Researcher: How does a nanobody cover exposed hydrophobic side chains on β-strands while satisfying the polar groups around them? That is the problem at this site on a STAS domain-containing protein from Planctomycetaceae.

Target: MTLQRRFKRMVIDVMGDVHVLHMGSMEIWDGADLALLREALALLIEREGCRSIVVDMQFVKYIPSGFFGMLFDWHEKRDVAFALTPPQPNVQRMLWFQQFFRFATDHGWYELNAVGRDMHTSPAGYVASEVLVEEEV

Starting nanobody: EVQLVESGGGLVQPGGSLRLSCAASGYTFNMDFQGWYRQAPGKGREFVAAILSRPLLSYADSVKGRFTISRDNSKNTVYLQMNSLRAEDTAVYYCAAKDFSGISEVYWGQGTQVTVSS

The two are predicted to dock like this:
Amino acid sequence: MTLQRRFKRMVIDVMGDVHVLHMGSMEIWDGADLALLREALALLIEREGCRSIVVDMQFVKYIPSGFFGMLFDWHEKRDVAFALTPPQPNVQRMLWFQQFFRFATDHGWYELNAVGRDMHTSPAGYVASEVLVEEEV
Amino acid sequence: EVQLVESGGGLVQPGGSLRLSCAASGYTFNMDFQGWYRQAPGKGREFVAAILSRPLLSYADSVKGRFTISRDNSKNTVYLQMNSLRAEDTAVYYCAAKDFSGISEVYWGQGTQVTVSS
């Protein structure tokens, strides 16, 4: 029974099929941090078939909006369930965060909204047009 | 100090049902993972079910459709409803919990015996 593993500087807690990804105590995530997260998710989801992922965001004060598009793409294409530990309040107050993540009082963390958002927008591809610029370019 | 106390084990006939409870103290749900593991005689401890958030429920293939994990936050308690029990479900069942600080260890209960036998 293996309860922890490493992926580069990440620590990954393993509880059955659920993988909890820790980036350490970094407050500001940038493009390199998202790239590392993308590599870990690709390994877990595409190579190992994991479908239940938690991203530990407890220290995060800033994260680029591309984060959501990345998670939503796997959510839609591979039926991956994503949850987040609560980030710092300034992330929680961001409009895009509030649109795509819902606080689950029963569990104490945020869950990716399965219908995509509280707005009229369809699947993440359209709300992530700014993020799709990433995908298109 | 985190403490986990399992209850609800016992002797049951094949096809029967049991409900296990895991009461937690010294631990809050806002940043935790809770699950059930079991250990049959002469075997290693194996995963049964886990709850982290509603879309993050996980079950071992051998129990899918028969077992249901749930949580009552007002009682700080996690349940495992076990239906259609089989002889191979005989084991000591352990509750496990983890906070998400990244430095904590997994907390384990003492276990509760489930025996499925005619």

Modeller: Every structure and change in binding here is a prediction, not a measurement. Numbering runs sequentially along each chain, without an antibody scheme, and each variant builds on the baseline, the best design so far.

Researcher: What do N30E and L52D do? Binder Asn30 in CDR1 grazes target His107, and Leu52 in CDR2 rests on target Val54 and Trp109.

Modeller: Predicted binding is greatly reduced, with no reliable pose. Burying a carboxylate against hydrophobic residues is a likely cost, though neither substitution is isolated.

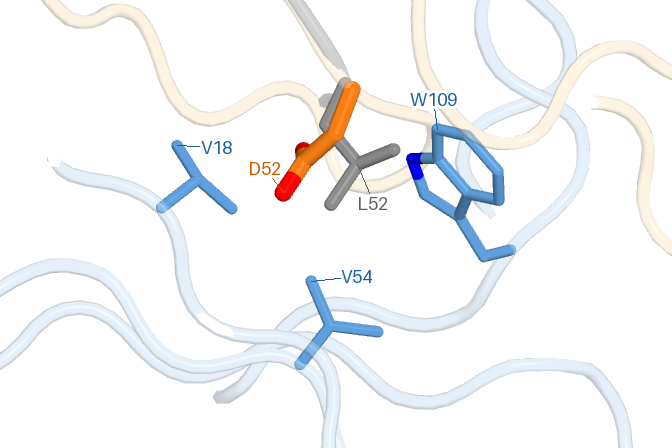
L52D overlaid on the earlier pose, with the old side chain gray, the new one orange, and target Val18, Val54 and Trp109 blue. The close-ups each come from a single predicted structure, whose polar contacts are dashed; the text goes by what most predictions agree on, which may be fewer bonds.

Researcher: And D32Y with L56Y? Asp32 brushes target Trp109, while Leu56 lies against target Ser52, Ala81 and Ala83.

Modeller: This is a poorer predicted binder, and its placement is uncertain. Either ring may be too bulky.

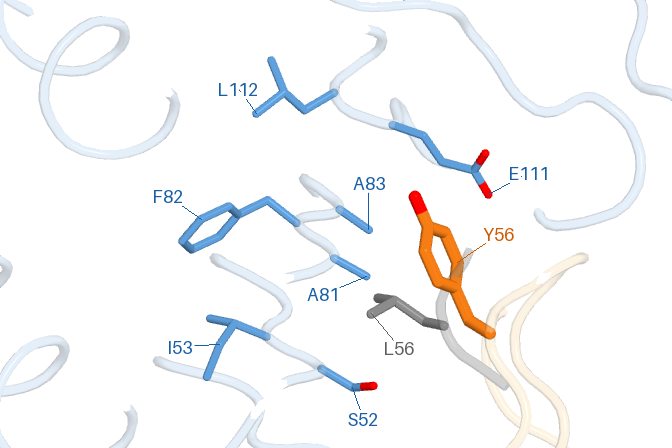
L56Y near target Ser52, Ala81 and Ala83.

Researcher: What about A50V and S53R? Ala50 just reaches target Met15; Ser53 contacts target His107 and hydrogen-bonds to Glu111.

Modeller: Predicted binding is essentially unchanged, so the baseline stays. In a shifted pose, Val50 meets target Met15, and Arg53 lies on target His107 and Trp109. Added packing may offset the lost hydrogen bond.

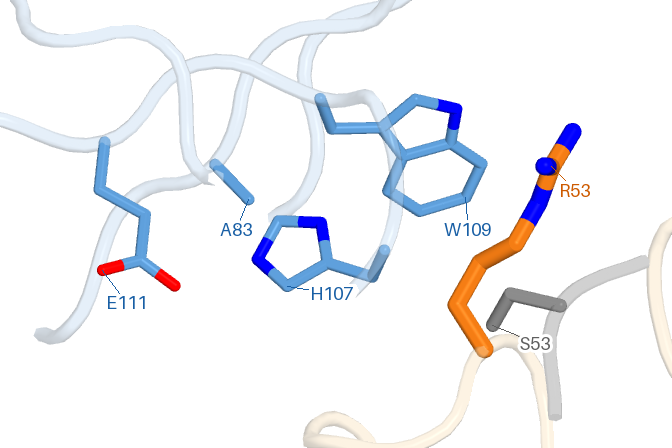
S53R near target His107, Trp109 and Glu111.

Researcher: F33W with L52P? Phe33 covers target Met15, and Leu52 sits on target Val54 and Trp109.

Modeller: The pair is predicted to be deleterious, and no clear pose emerges. Proline may distort CDR2, or tryptophan may crowd the methionine.

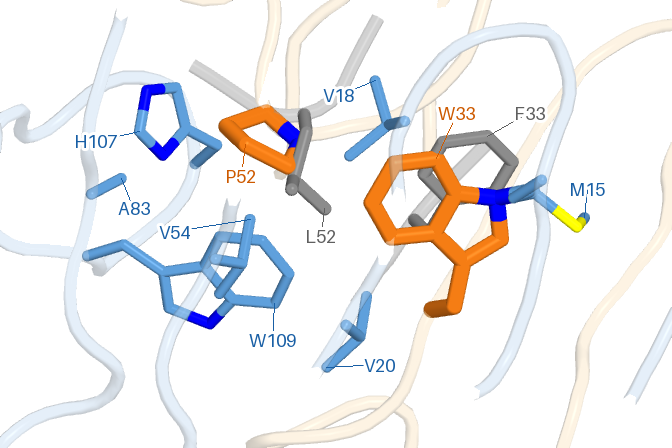
L52P and F33W near target Met15, Val54 and Trp109.

Researcher: Pro55 leans on target Glu111. What does P55S do alone?

Modeller: The modelled interface improves, making this the baseline. Ser55 hydrogen-bonds to that glutamate, plausibly supplying a donor that proline lacks. Binder Met31, Tyr37 and Ser58 also gain packing on target Trp109, Met15 and Gly16, respectively.

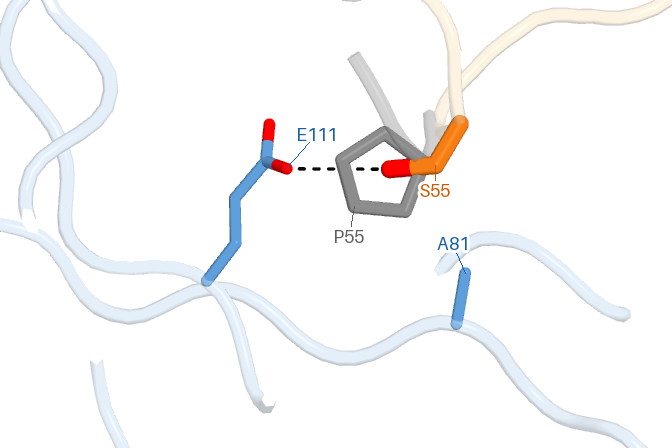
P55S near target Ala81 and Glu111.

Researcher: How about S58A and F100L? Ser58 contacts target Gly16 and Asp17, hydrogen-bonding to the latter's backbone. Phe100 in CDR3 covers target Val20, His22 and Trp109.

Modeller: The variant is predicted to bind far more weakly and has no dependable pose. Losing either the hydroxyl or the aromatic surface could be responsible.

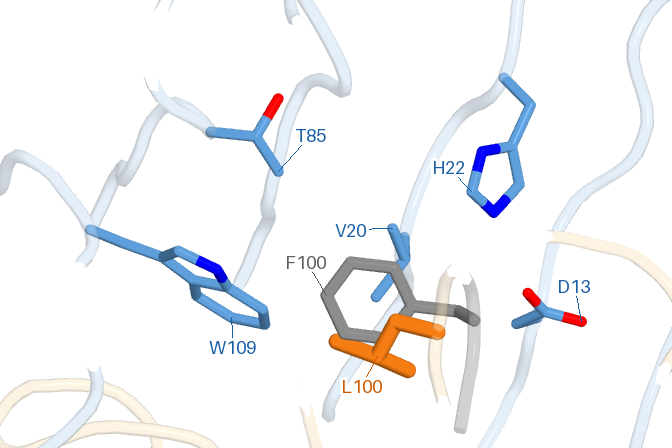
F100L overlaid on the earlier pose, near target Val20, His22 and Trp109.

Researcher: Suppose F100L comes with L56I, replacing the leucine against target Ser52, Ala81 and Ala83?

Modeller: Predicted binding is improved, and both substitutions carry forward. Ile56 meets target Val18 and Ala83, while Leu100 keeps only target Val20. Binder Arg54 gains packing on target Asp106, and binder Phe33 loses target Val18. Isoleucine's branching may fit the strand surface better. Since Leu100 is tolerated here, S58A looks the likelier cause of the previous loss.

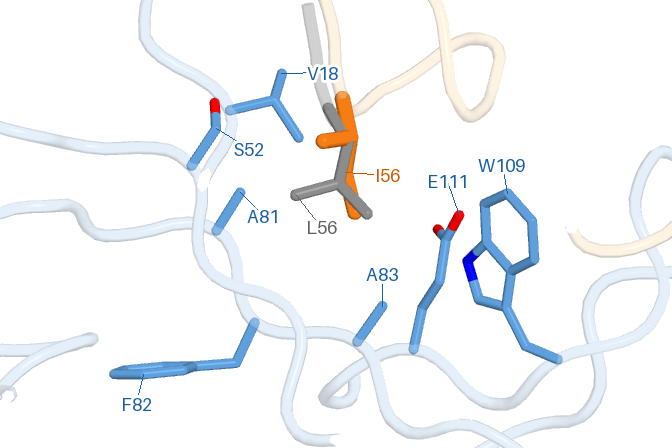
L56I near target Val18, Ala81 and Ala83.

Researcher: Leu57 only skims target Val18 and Ser52. What happens with L57P?

Modeller: Predicted binding is sharply reduced, leaving no trustworthy pose. Such light contacts do not explain that. Proline removes an amide hydrogen and restricts the backbone, so the cost may be conformational.

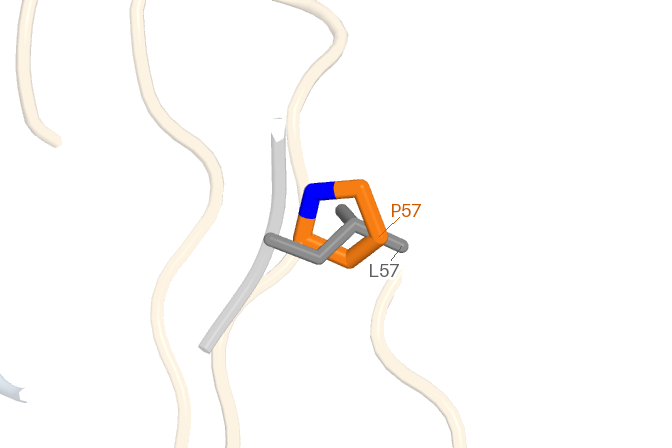
L57P overlaid on the earlier pose.

Researcher: And L57Y with L52S, where Leu52 now touches target Val18, Val54 and Trp109?

Modeller: That is a much poorer predicted binder, without a settled placement. Serine probably leaves the hydrophobic patch uncovered, though tyrosine may contribute.

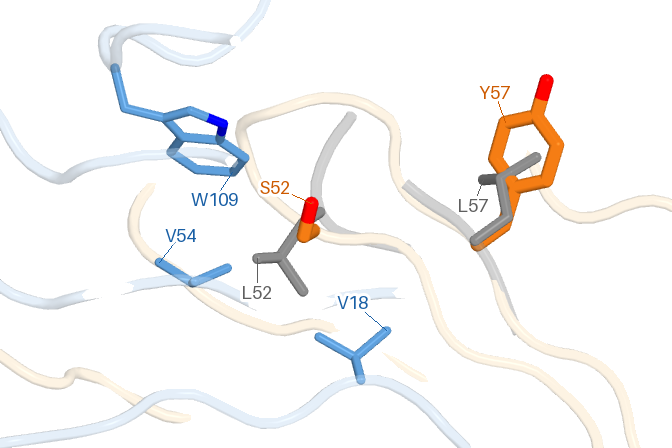
L52S and L57Y overlaid on the earlier pose, near target Val18, Val54 and Trp109.

Researcher: What of L57T and S58E, changing the lightly engaged leucine and the serine bonded to target Asp17?

Modeller: They are predicted to be strongly deleterious, and the pose is unresolved. Glutamate could repel that aspartate while sacrificing the serine's hydrogen bond. Threonine's share is unknown.

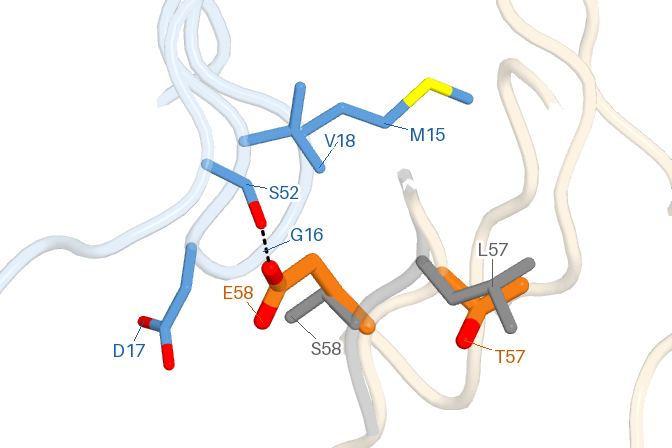
S58E and L57T near target Gly16, Asp17 and Val18.

Researcher: L52I with S58N, then, at the hydrophobic patch and that same hydrogen bond?

Modeller: Predicted binding is greatly reduced, with no convincing pose. Asparagine is polar but may be too long to replace serine against the target backbone. The isoleucine's effect cannot be separated here.

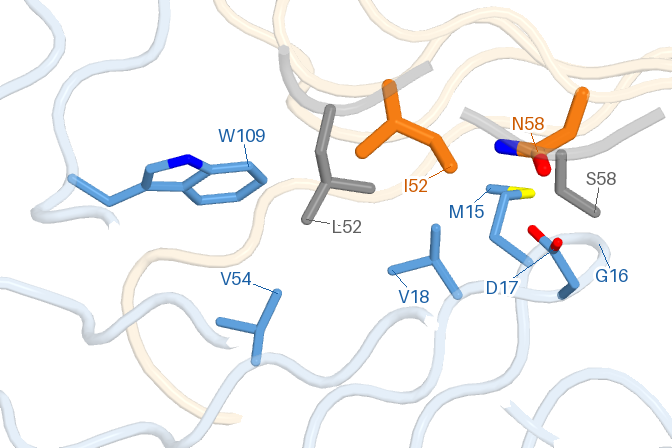
L52I and S58N near target Asp17, Val18, Val54 and Trp109.

Researcher: What if L52I accompanies S101F? Ser101 makes only glancing contact with target Gln58.

Modeller: The modelled interface deteriorates. Ile52 keeps target Val18 and Trp109 but trades Val54 for His107, and Phe101 reaches target Gln58 and Pro86. Binder Phe33 loses target Val14, while binder Arg54 loses its packing and backbone hydrogen bond with target Asp106. Those losses may outweigh the gains.

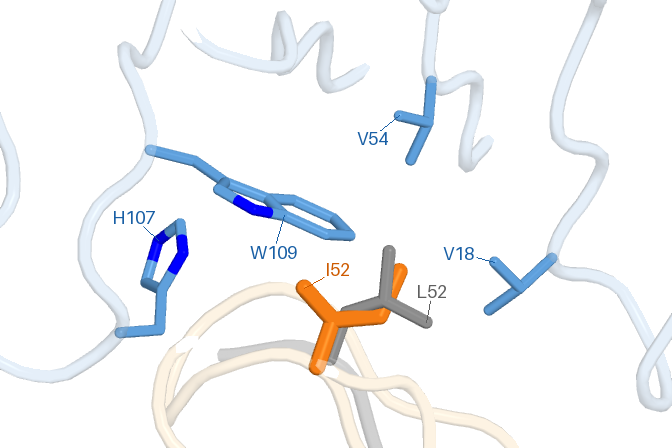
L52I near target Val18, Val54, His107 and Trp109.

Researcher: And N30V with I56L? Asn30 grazes target His107 and Gly108; Ile56 rests on target Val18 and Ala83.

Modeller: This variant is predicted to bind more weakly. Val30 finds no stable partner, and Leu56 moves to target Ser52, Ala81 and Glu111. Binder Phe33 exchanges target Val14 for Val18, and binder Arg54 again loses target Asp106. That fits a preference for isoleucine at 56, without proving it.

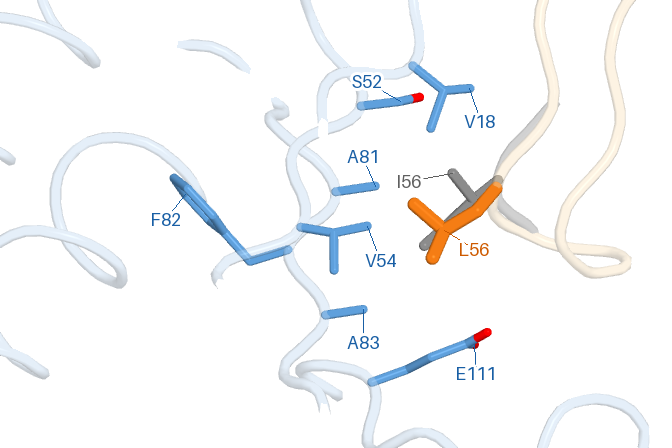
I56L near target Val18, Ser52, Ala81, Ala83 and Glu111.

Researcher: How do L52Y and R54D fare? Leu52 covers the hydrophobic patch, and Arg54 contacts target Asp106.

Modeller: Predicted binding is severely reduced, and the nanobody cannot be placed reliably. Tyrosine may overfill the patch, and the two aspartates may repel.

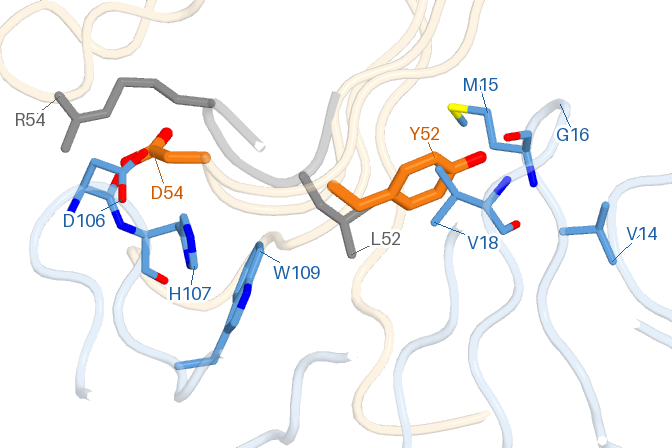
L52Y and R54D overlaid on the earlier pose, near target Val18, Asp106 and Trp109.

Researcher: What about S101L and G102P? Both original residues just brush target Gln58.

Modeller: The pair is predicted to be beneficial and joins the baseline. Leu101 has no persistent contact, but Pro102 lies against target His22, and its backbone hydrogen-bonds to target Gln4. Leu100 moves from target Val20 to Gln58 and Thr85. Meanwhile, Ile56 loses target Ala83, and binder Asp32 approaches the like-charged target Asp13. Proline may stiffen CDR3 in a useful shape, although its contribution is not isolated.

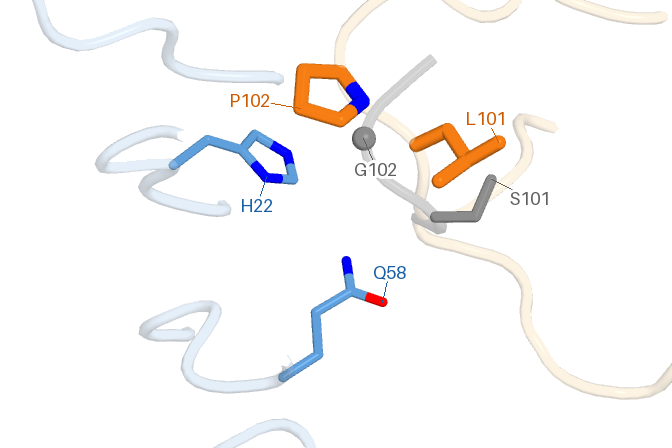
G102P and S101L near target His22 and Gln58.

Researcher: And L52I with S53L? Leu52 now contacts target His107 and Trp109, while Ser53 touches target His107 and hydrogen-bonds to Glu111.

Modeller: This variant is predicted to bind more tightly and becomes the baseline. The pose shifts, putting Ile52 on target Met15 and Val18, and Leu53 on target Val54 and Trp109. Ser55 hydrogen-bonds to target His107 and pairs backbones with target Ser122, while Ile56 gains target Trp109. The close aspartate pair separates, though binder Phe33 and Tyr37 lose target Val14 and Met15, respectively. L52I also appears in poorer variants, so its value may depend on a neighbour sharing the hydrophobic patch.

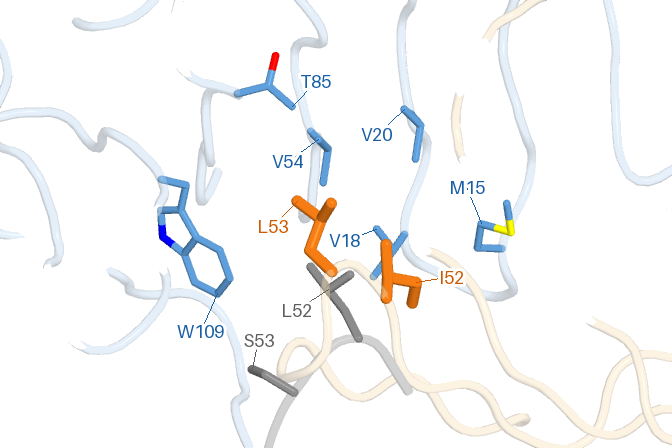
L52I and S53L near target Met15, Val18, Val54 and Trp109, with the old binder overlaid on the new pose.

Researcher: What do I52Y and R54Q do? Ile52 sits on target Met15 and Val18, and Arg54 now lacks a steady partner.

Modeller: They give a far poorer predicted binder with no credible pose. Since the arginine has little contact to lose, tyrosine's bulk is the likelier cause.

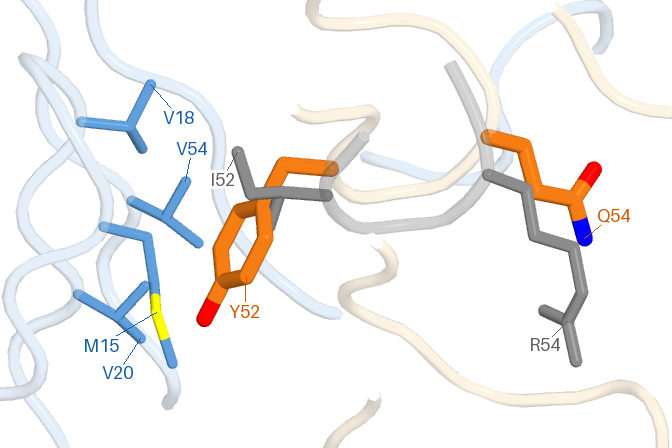
I52Y and R54Q near target Met15, Val18, Val20 and Val54.

Researcher: Which design is best overall?

Modeller: The one carrying L52I, S53L, P55S, L56I, F100L, S101L and G102P. It is a far better predicted binder than the start, with a confidently modelled interface.

Final nanobody: EVQLVESGGGLVQPGGSLRLSCAASGYTFNMDFQGWYRQAPGKGREFVAAIILRSILSYADSVKGRFTISRDNSKNTVYLQMNSLRAEDTAVYYCAAKDLLPISEVYWGQGTQVTVSS

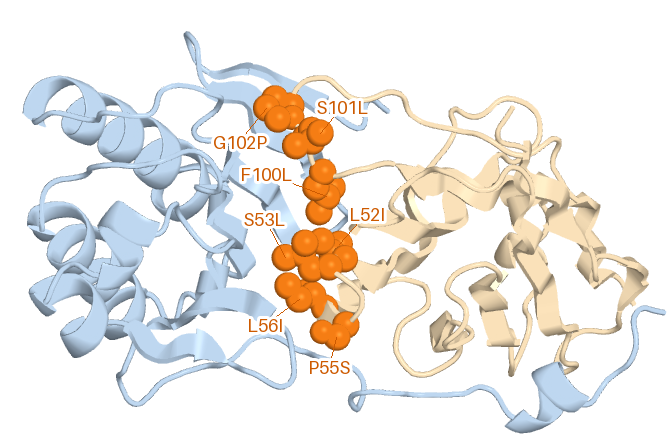
The final complex, with the target pale blue, the binder pale orange and the changed side chains as orange spheres.

Researcher: So what does this target want from a binder?

Modeller: The predictions favor aliphatic side chains at binder positions 52, 53 and 56, covering target Met15, Val18, Val54 and Trp109. Beside them, they favor small hydrogen-bonding residues: Ser55 at target His107, and Ser58 at target Asp17 and the adjoining backbone. Binder Leu57 pairs its backbone with target His120.

In CDR3, the favored design places Leu100 and Pro102 on target His22 and Leu101 on target Phe59, and keeps the salt bridge from Lys98 to target Asp13. Binder Phe33 and Phe47 provide aromatic cover for target Met15.

The predictions disfavor proline at 57 and, less certainly because the substitutions come in pairs, replacing Ser58, putting tyrosine at 56, or giving position 52 a charged, small polar, aromatic or proline residue.